Side-chain changes in a minibinder for a Ruaniaceae acyltransferase

The target is UDP-3-O-[3-hydroxymyristoyl] glucosamine N-acyltransferase from Ruaniaceae.

Target sequence: MRIKKYEVLDHDDGRSVRYRRHENGGGLVATGATVDERAYLAQSVWVDPGAVIGTGAHISSGGWIEPGARIDAGVRIASNVHIGPGAHVGARARIGSRSRIGAQARVEPGVTLEPDSDLADGQVADGRSRSTAGPGSPRYGTAA

Starting binder: HEARIEEILRAMPELDPVTVRELVSDLERDGDEAGTEVALSALEEFVRTKDGAGVAAKVEAYIRANDLSKTSRMSFLTLAGYIRRMGRRARRQ

The predicted pose of the binder on its target:
């Protein structure tokens, strides 16, 4: 019964890309992206070509999922998060508001990133790096 | 500031109300009163001119010129990116 509509949006490289509205939440999904029907994409979300969004993922307003990014099952992405090209967010991870996940960066399953996190390109957030249990050095982070 | 936010959203219906309200609210909660005014002014200029690239560049310049808290900095980075992307969409429509 549904009439599928698409929108054409220009990208920074000058290419035009076709987007369709995702039924659960209304987010824009590019041709060539794969989004599980049970994933929630808020209306202002953009999912770019080649991205893969797993079942039960929840992406809040302002989310931008760049080309080839992979969002695994049950991931919770808060408002205004930017997931860079080819980044991988592991199952059930939680990404705080306004965070940026760099190109090819990886967030391990179950990890929670605080609001305003900035994970650099190619880096891995695995929860241990935040505990400051560190490499062989006895030095600890800034924990009180 | 609600009256200004409502006018911004009315002037450009393509803008997402939740995104706009959250960005302004985050700056207000951070106590960045000057930043809140800059954000509202940028949005007002954007909806008036539809010049996403130009307004985003001004926001980016503001970030560089000021010693902002982490929350304010990330809020302004998000605002600039949002304005830039919406500017491309607005011209197409």
């Amino acid at each position: 019964m549904r009439i599928k509509k698409y929108e054409v949006l220009d990208h920074d490289d000058g290419r035009s890309v076709r987007y369709r509205r995702h039924e659960n939440g209304g987010g824009l999904v590019a041709t060539g992206a794969t989004v599980d029907e049970r994933a929630y994409l808020a209306q202002s979300v953009w999912v770019d070509p080649g991205a893969v969004i797993g079942t039960g993922a929840h992406i809040s307003s302002g989310g931008w999922i760049e080309p080839g990014a992979r969002i695994d099952a049950g991931v919770r992405i808060a408002s205004n998060v930017h997931i860079g090209p080819g980044a991988h967010v592991g199952a059930r991870a939680r990404i705080g508001s306004r965070s940026r996940i760099g190109a090819q960066a990886r967030v391990e399953p179950g990890v929670t990133l605080e609001p305003d996190s900035d994970l650099a390109d190619g880096q891995v957030a695995d929860g241990r790096s935040r505990s400051t249990a560190g490499p062989g050095s006895p030095r600890y982070g800034t924990a009180a | 500031h609600e009256a200004r936010i409502e006018e911004i959203l009315r002037a450009m219906p393509e803008l997402d109300p939740v995104t706009v309200r959250e960005l302004v609210s985050d700056l207000e909660r951070d106590g960045d009163e000057a930043g809140t005014e800059v954000a509202l002014s940028a949005l007002e200029e954007f909806v008036r001119t539809k010049d996403g690239a130009g307004v985003a560049a001004k926001v980016e310049a503001y970030i560089r010129a000021n010693d902002l808290s982490k929350t304010s900095r990330m809020s302004f980075l998000t605002l600039a990116g949002y304005i830039r992307r919406m500017g491309r969409r607005a011209r197409r429509q």

All structures and outcomes here are computed, and none has been measured experimentally.

Round 1 changes S to A at position 75, in the binder's fifth helix, where the serine grazes target R98. The change is predicted to make binding worse, so the starting design remains the current lead. The variant has no reliable pose, and so faint a contact does not explain the loss.

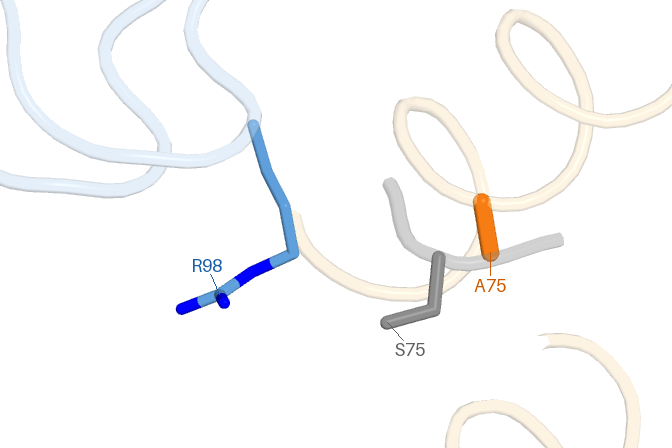
S to A at position 75 beside target R98, with the old side chain gray, the new one orange and target residues blue. Throughout, dashed lines are the polar contacts of just the one model drawn; the discussion ignores those that don't recur across predictions.

Round 2 tries M to D at position 74, next door, where methionine rests against target R98, R100 and D116. Compared with the current lead, the variant loses predicted affinity. Its placement is uncertain, but aspartate probably gives up packing while bringing negative charge near D116.

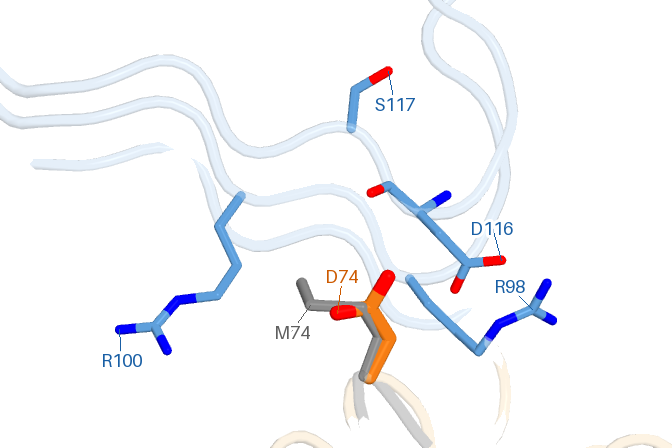
M to D at position 74, overlaid on the earlier pose, with target R98, R100 and D116.

Round 3 changes L to P at position 77, a helix 5 leucine that brushes target R100. This shifts modelled binding unfavorably, and no dependable pose emerges. Proline lacks the backbone hydrogen that helical hydrogen bonding needs, so it likely distorts the helix.

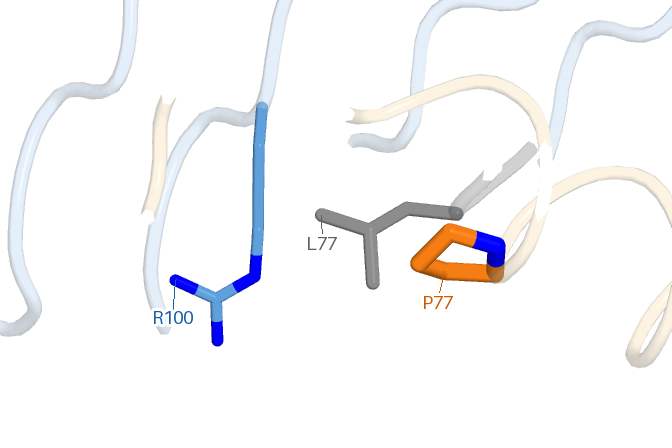
L to P at position 77, with target R100.

Round 4 pairs T to E at position 78 with R to Q at position 85, both in helix 5. The threonine lies against target N80, the arginine against target W46 and W64. I read the pair as a predicted loss, with no convincing pose. Glutamate may crowd N80, or glutamine may cover the tryptophans poorly; the effects cannot be separated.

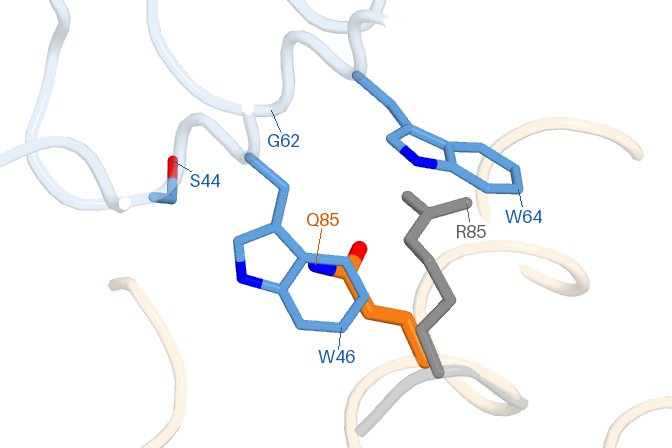
R to Q at position 85, overlaid on the earlier pose, with target W46 and W64.

Round 5 changes R to E at position 92, at the end of helix 5. The arginine packs against target V8 and L9, hydrogen-bonds to the V8 backbone and forms a salt bridge with target D10. The variant is predicted to bind about as well and is not kept. Glutamate only skims V8, but binder R88 gains a salt bridge to target D48, which may compensate.

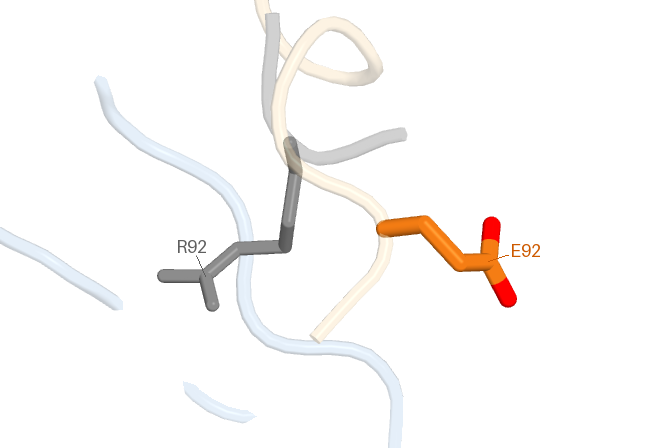
R to E at position 92, with the old binder overlaid on the new pose.

Round 6 tries M to Y at position 74, again replacing the methionine lying against target R98, R100 and D116. Predicted affinity falls relative to the current lead. The binder cannot be placed with confidence; I suspect the rigid ring is too bulky here.

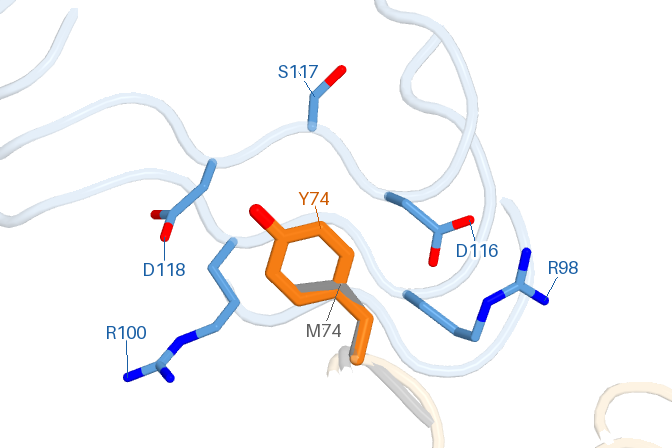
M to Y at position 74, overlaid on the earlier pose, with target R98, R100, D116 and D118.

Round 7 combines T to A at position 78, against target N80, with R to S at position 92, against target V8, L9 and D10. Together they shift predicted binding strongly for the better, and both enter the current lead. A78 only grazes N80, while S92 keeps the V8 backbone bond and L9 packing. In the binder's helix 2, T19 and E22 gain hydrogen bonds to target S44 and S61 respectively, and L23 settles against N80. A smaller residue at 78 may let that helix approach, though neither change is tested alone.

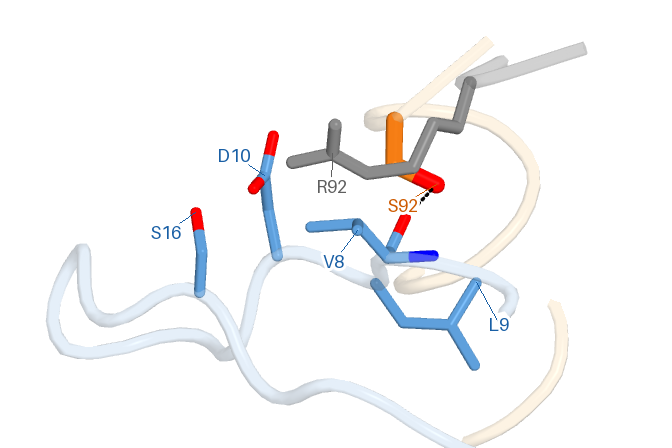
R to S at position 92, with target V8, L9 and D10.

Round 8 changes T to K at position 19, in helix 2, and T to I at position 71, in helix 5. These threonines hydrogen-bond to target S44 and D116 respectively. The pair amounts to a large predicted loss and leaves no trustworthy pose. Losing either hydroxyl, or adding bulk, could be responsible.

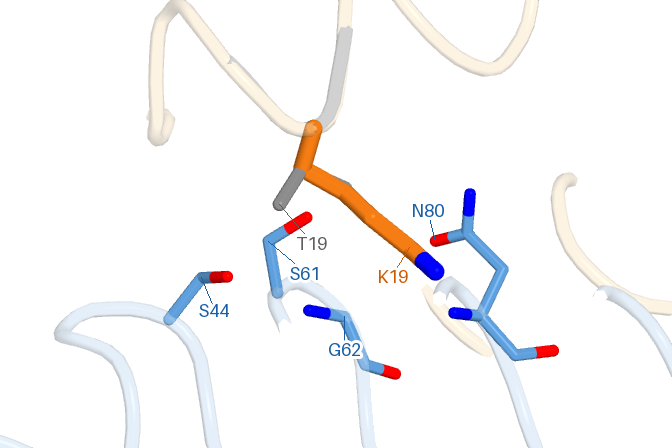
T to K at position 19, overlaid on the earlier pose, with target S44, S61 and N80.

Round 9 tries M to N at position 74, where methionine now touches target R98, S99, D116 and D118. The change improves predicted binding and is kept. Asparagine still lies against R98 and hydrogen-bonds to its backbone and to D118. Binder T71, L77 and A78 gain packing, although binder D16, R85 and R91 lose hydrogen bonds. A compact neutral amide seems to suit this patch of mixed charges.

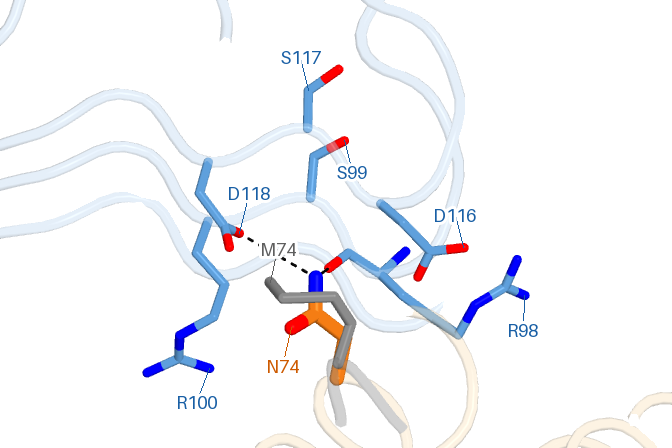
M to N at position 74, with target R98, S99, D116 and D118.

Round 10 changes D to T at position 16, a loop residue resting on target S44. Against the current lead, the variant shows lower predicted affinity. Threonine still touches S44, and new contacts form elsewhere, but binder T71 loses its packing on target R98 and binder R88 its salt bridge to target D12. The local contacts offer no clear explanation.

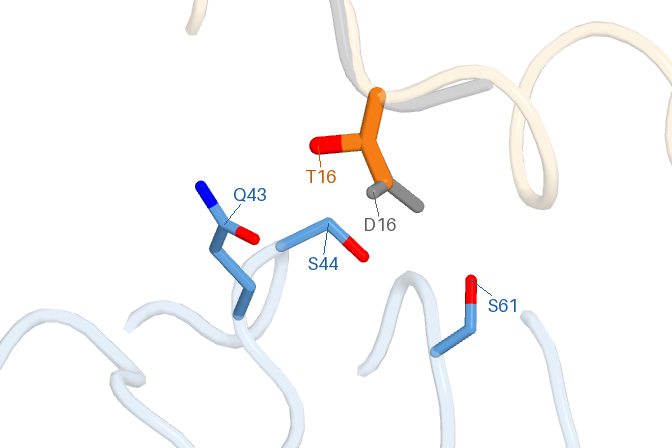
D to T at position 16, with target Q43, S44 and S61.

Round 11 pairs L to Y at position 77 with R to H at position 91, both in helix 5. The leucine packs against target R100, and the arginine just reaches target H11 and D12. Modelled binding stays about where it was, and neither is kept. Tyrosine retains the R100 contact, histidine finds no lasting partner, and binder R89 leaves target W46. Both positions appear fairly tolerant, proline at 77 aside.

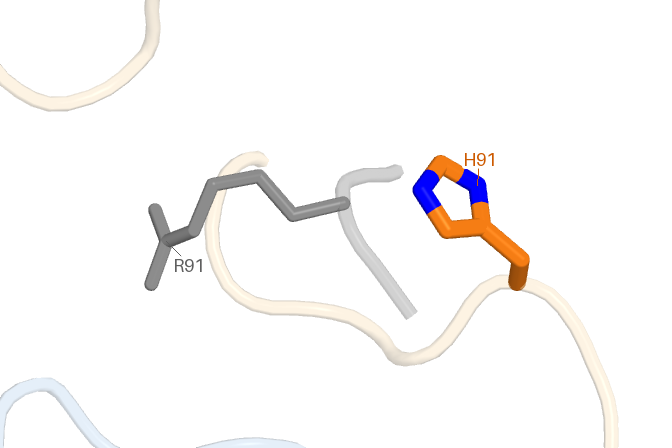
R to H at position 91, with the old binder overlaid on the new pose.

Round 12 combines L to K at position 23 with N to S at position 74. The leucine sits on target N80, and the asparagine links target R98 and D118. I see a large predicted loss here, without a credible pose. Serine may be too short to make that link, and lysine may bury a charge.

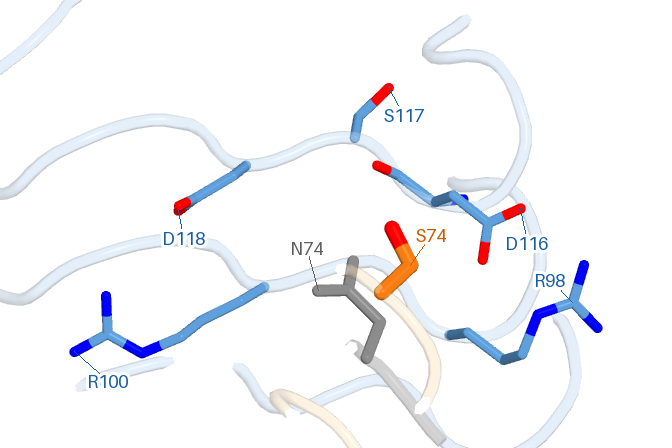
N to S at position 74, with target R98, D116 and D118.

Round 13 changes R to L at position 89, late in helix 5. The arginine forms a salt bridge with target E7 and touches target L9 and W46, close to target R21. The variant is predicted to bind better and becomes the current lead. Leucine packs against E7, L9 and W46; binder D16 regains its hydrogen bond to target S44, while binder R88 loses its bridge to target D12. Matching a hydrophobic patch and relieving repulsion from R21 probably outweigh the lost salt bridges.

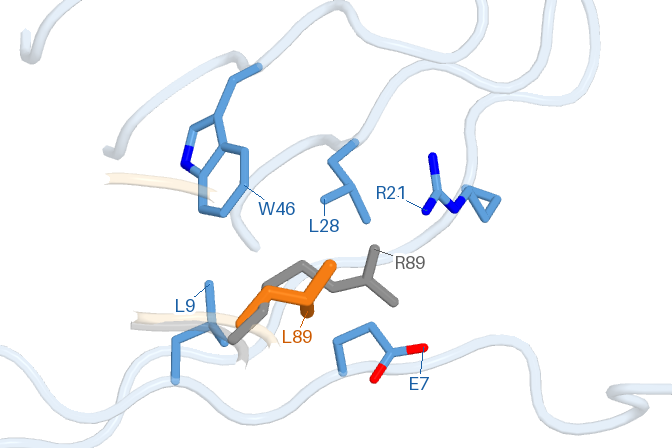
R to L at position 89, with target E7, L9, R21 and W46.

Round 14 changes D to P at position 26, in helix 2, and A to V at position 78. The aspartate forms a salt bridge with target R98, and the alanine rests on target N80. Predicted affinity drops far below the current lead's. Proline holds no steady contact, valine still meets N80, and the binder shifts: its L27, E28 and D30 engage R98 while its D16 and T19 leave target S44. A distorted helix, the missing charge or crowding at 78 could each contribute.

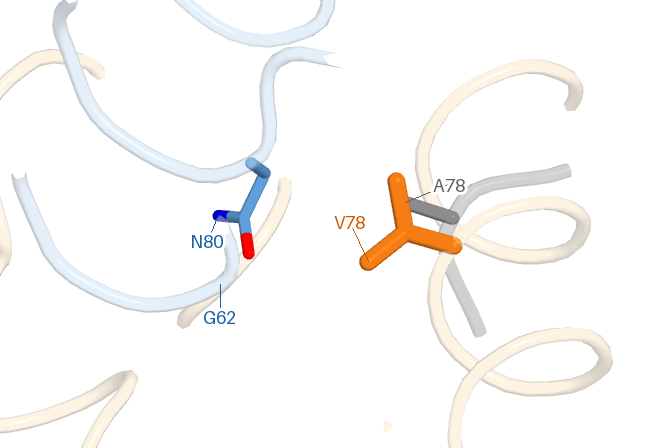
A to V at position 78, with target G62 and N80.

Round 15 tries N to D at position 74, replacing the amide bonded to target D118 and the target R98 backbone. This moves predicted binding unfavorably. Aspartate touches R98 and target D116 but makes neither hydrogen bond, although binder K70 gains a salt bridge to D118. With shape nearly unchanged, the likely causes are the missing hydrogen-bond donor and repulsion from D116.

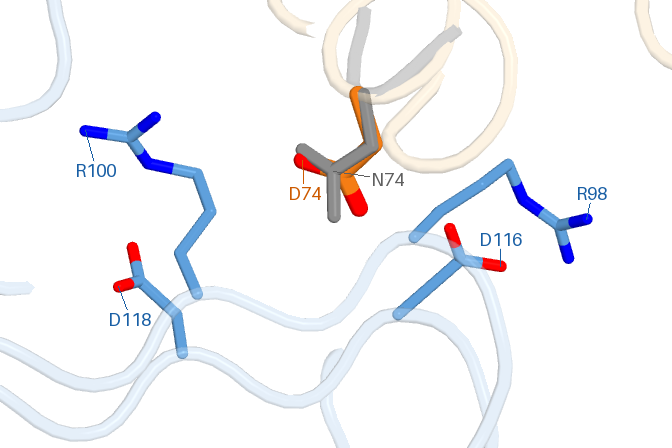
N to D at position 74, with target R98, D116 and D118.

Round 16 changes L to I at position 23, where leucine leans on target N80. I would call it a non-event for predicted binding, and the leucine stays. Isoleucine touches N80 more lightly, suggesting some latitude in hydrophobic shape here.

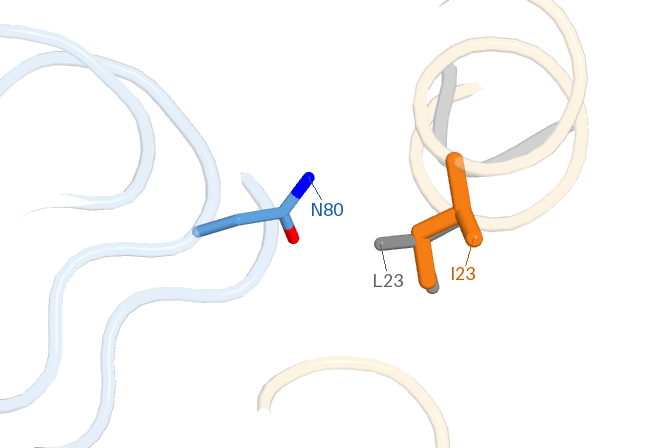
L to I at position 23, with target N80.

Round 17 changes T to W at position 71, where threonine packs against target R98 and hydrogen-bonds to target D116. The change makes predicted binding far worse. Tryptophan keeps the R98 contact but drops the D116 bond, and binder D16 loses its bond to target S44. The site probably needs a small side chain with a hydroxyl.

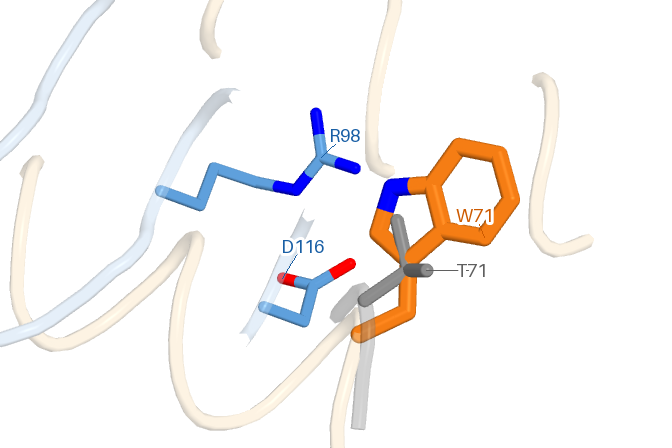
T to W at position 71, with target R98 and D116.

The best design overall is the lead from round 13, carrying N74, A78, L89 and S92, and it is predicted to bind far better than the start, with a confidently modelled interface.

Final binder: HEARIEEILRAMPELDPVTVRELVSDLERDGDEAGTEVALSALEEFVRTKDGAGVAAKVEAYIRANDLSKTSRNSFLALAGYIRRMGRLARSQ

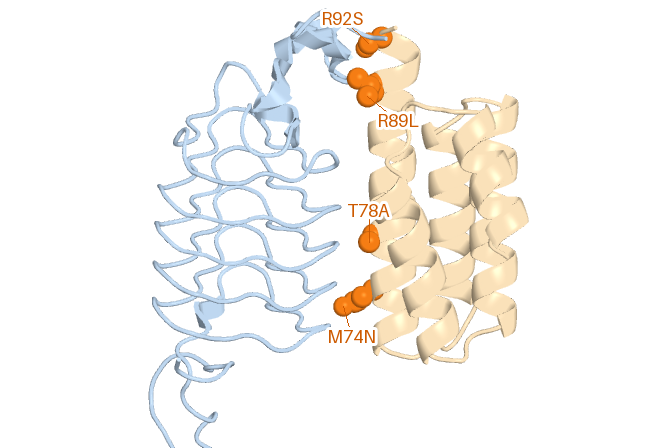
The whole final complex, with the target pale blue, the binder pale orange and side chains that differ from the start as orange spheres.

The predictions favor a binder that meets this target's polar loops with compact hydrogen-bonding side chains. On helix 5, that means threonine at 71 for target D116 and asparagine at 74 for target R98 and D118, supported by binder K70 and R73. Farther along, binder R85 covers target W46 and W64, and leucine is preferred to arginine at 89, beside target L9 and W46. Alanine at 78 and serine at 92 are favored as a pair. In and just before helix 2, binder D16 and T19 hold target S44, binder E22 bonds to target S61 and S79, a hydrophobic residue at 23 meets target N80, and binder D26 pairs with target R98.

The predictions disfavor aspartate or tyrosine at 74, bulk at 71, proline within the contacting helices and, for unclear reasons, alanine at 75 and threonine at 16. Larger residues at 78, lysine at 19 or 23, serine at 74 and glutamine at 85 are also suspect, though each is seen only alongside another change.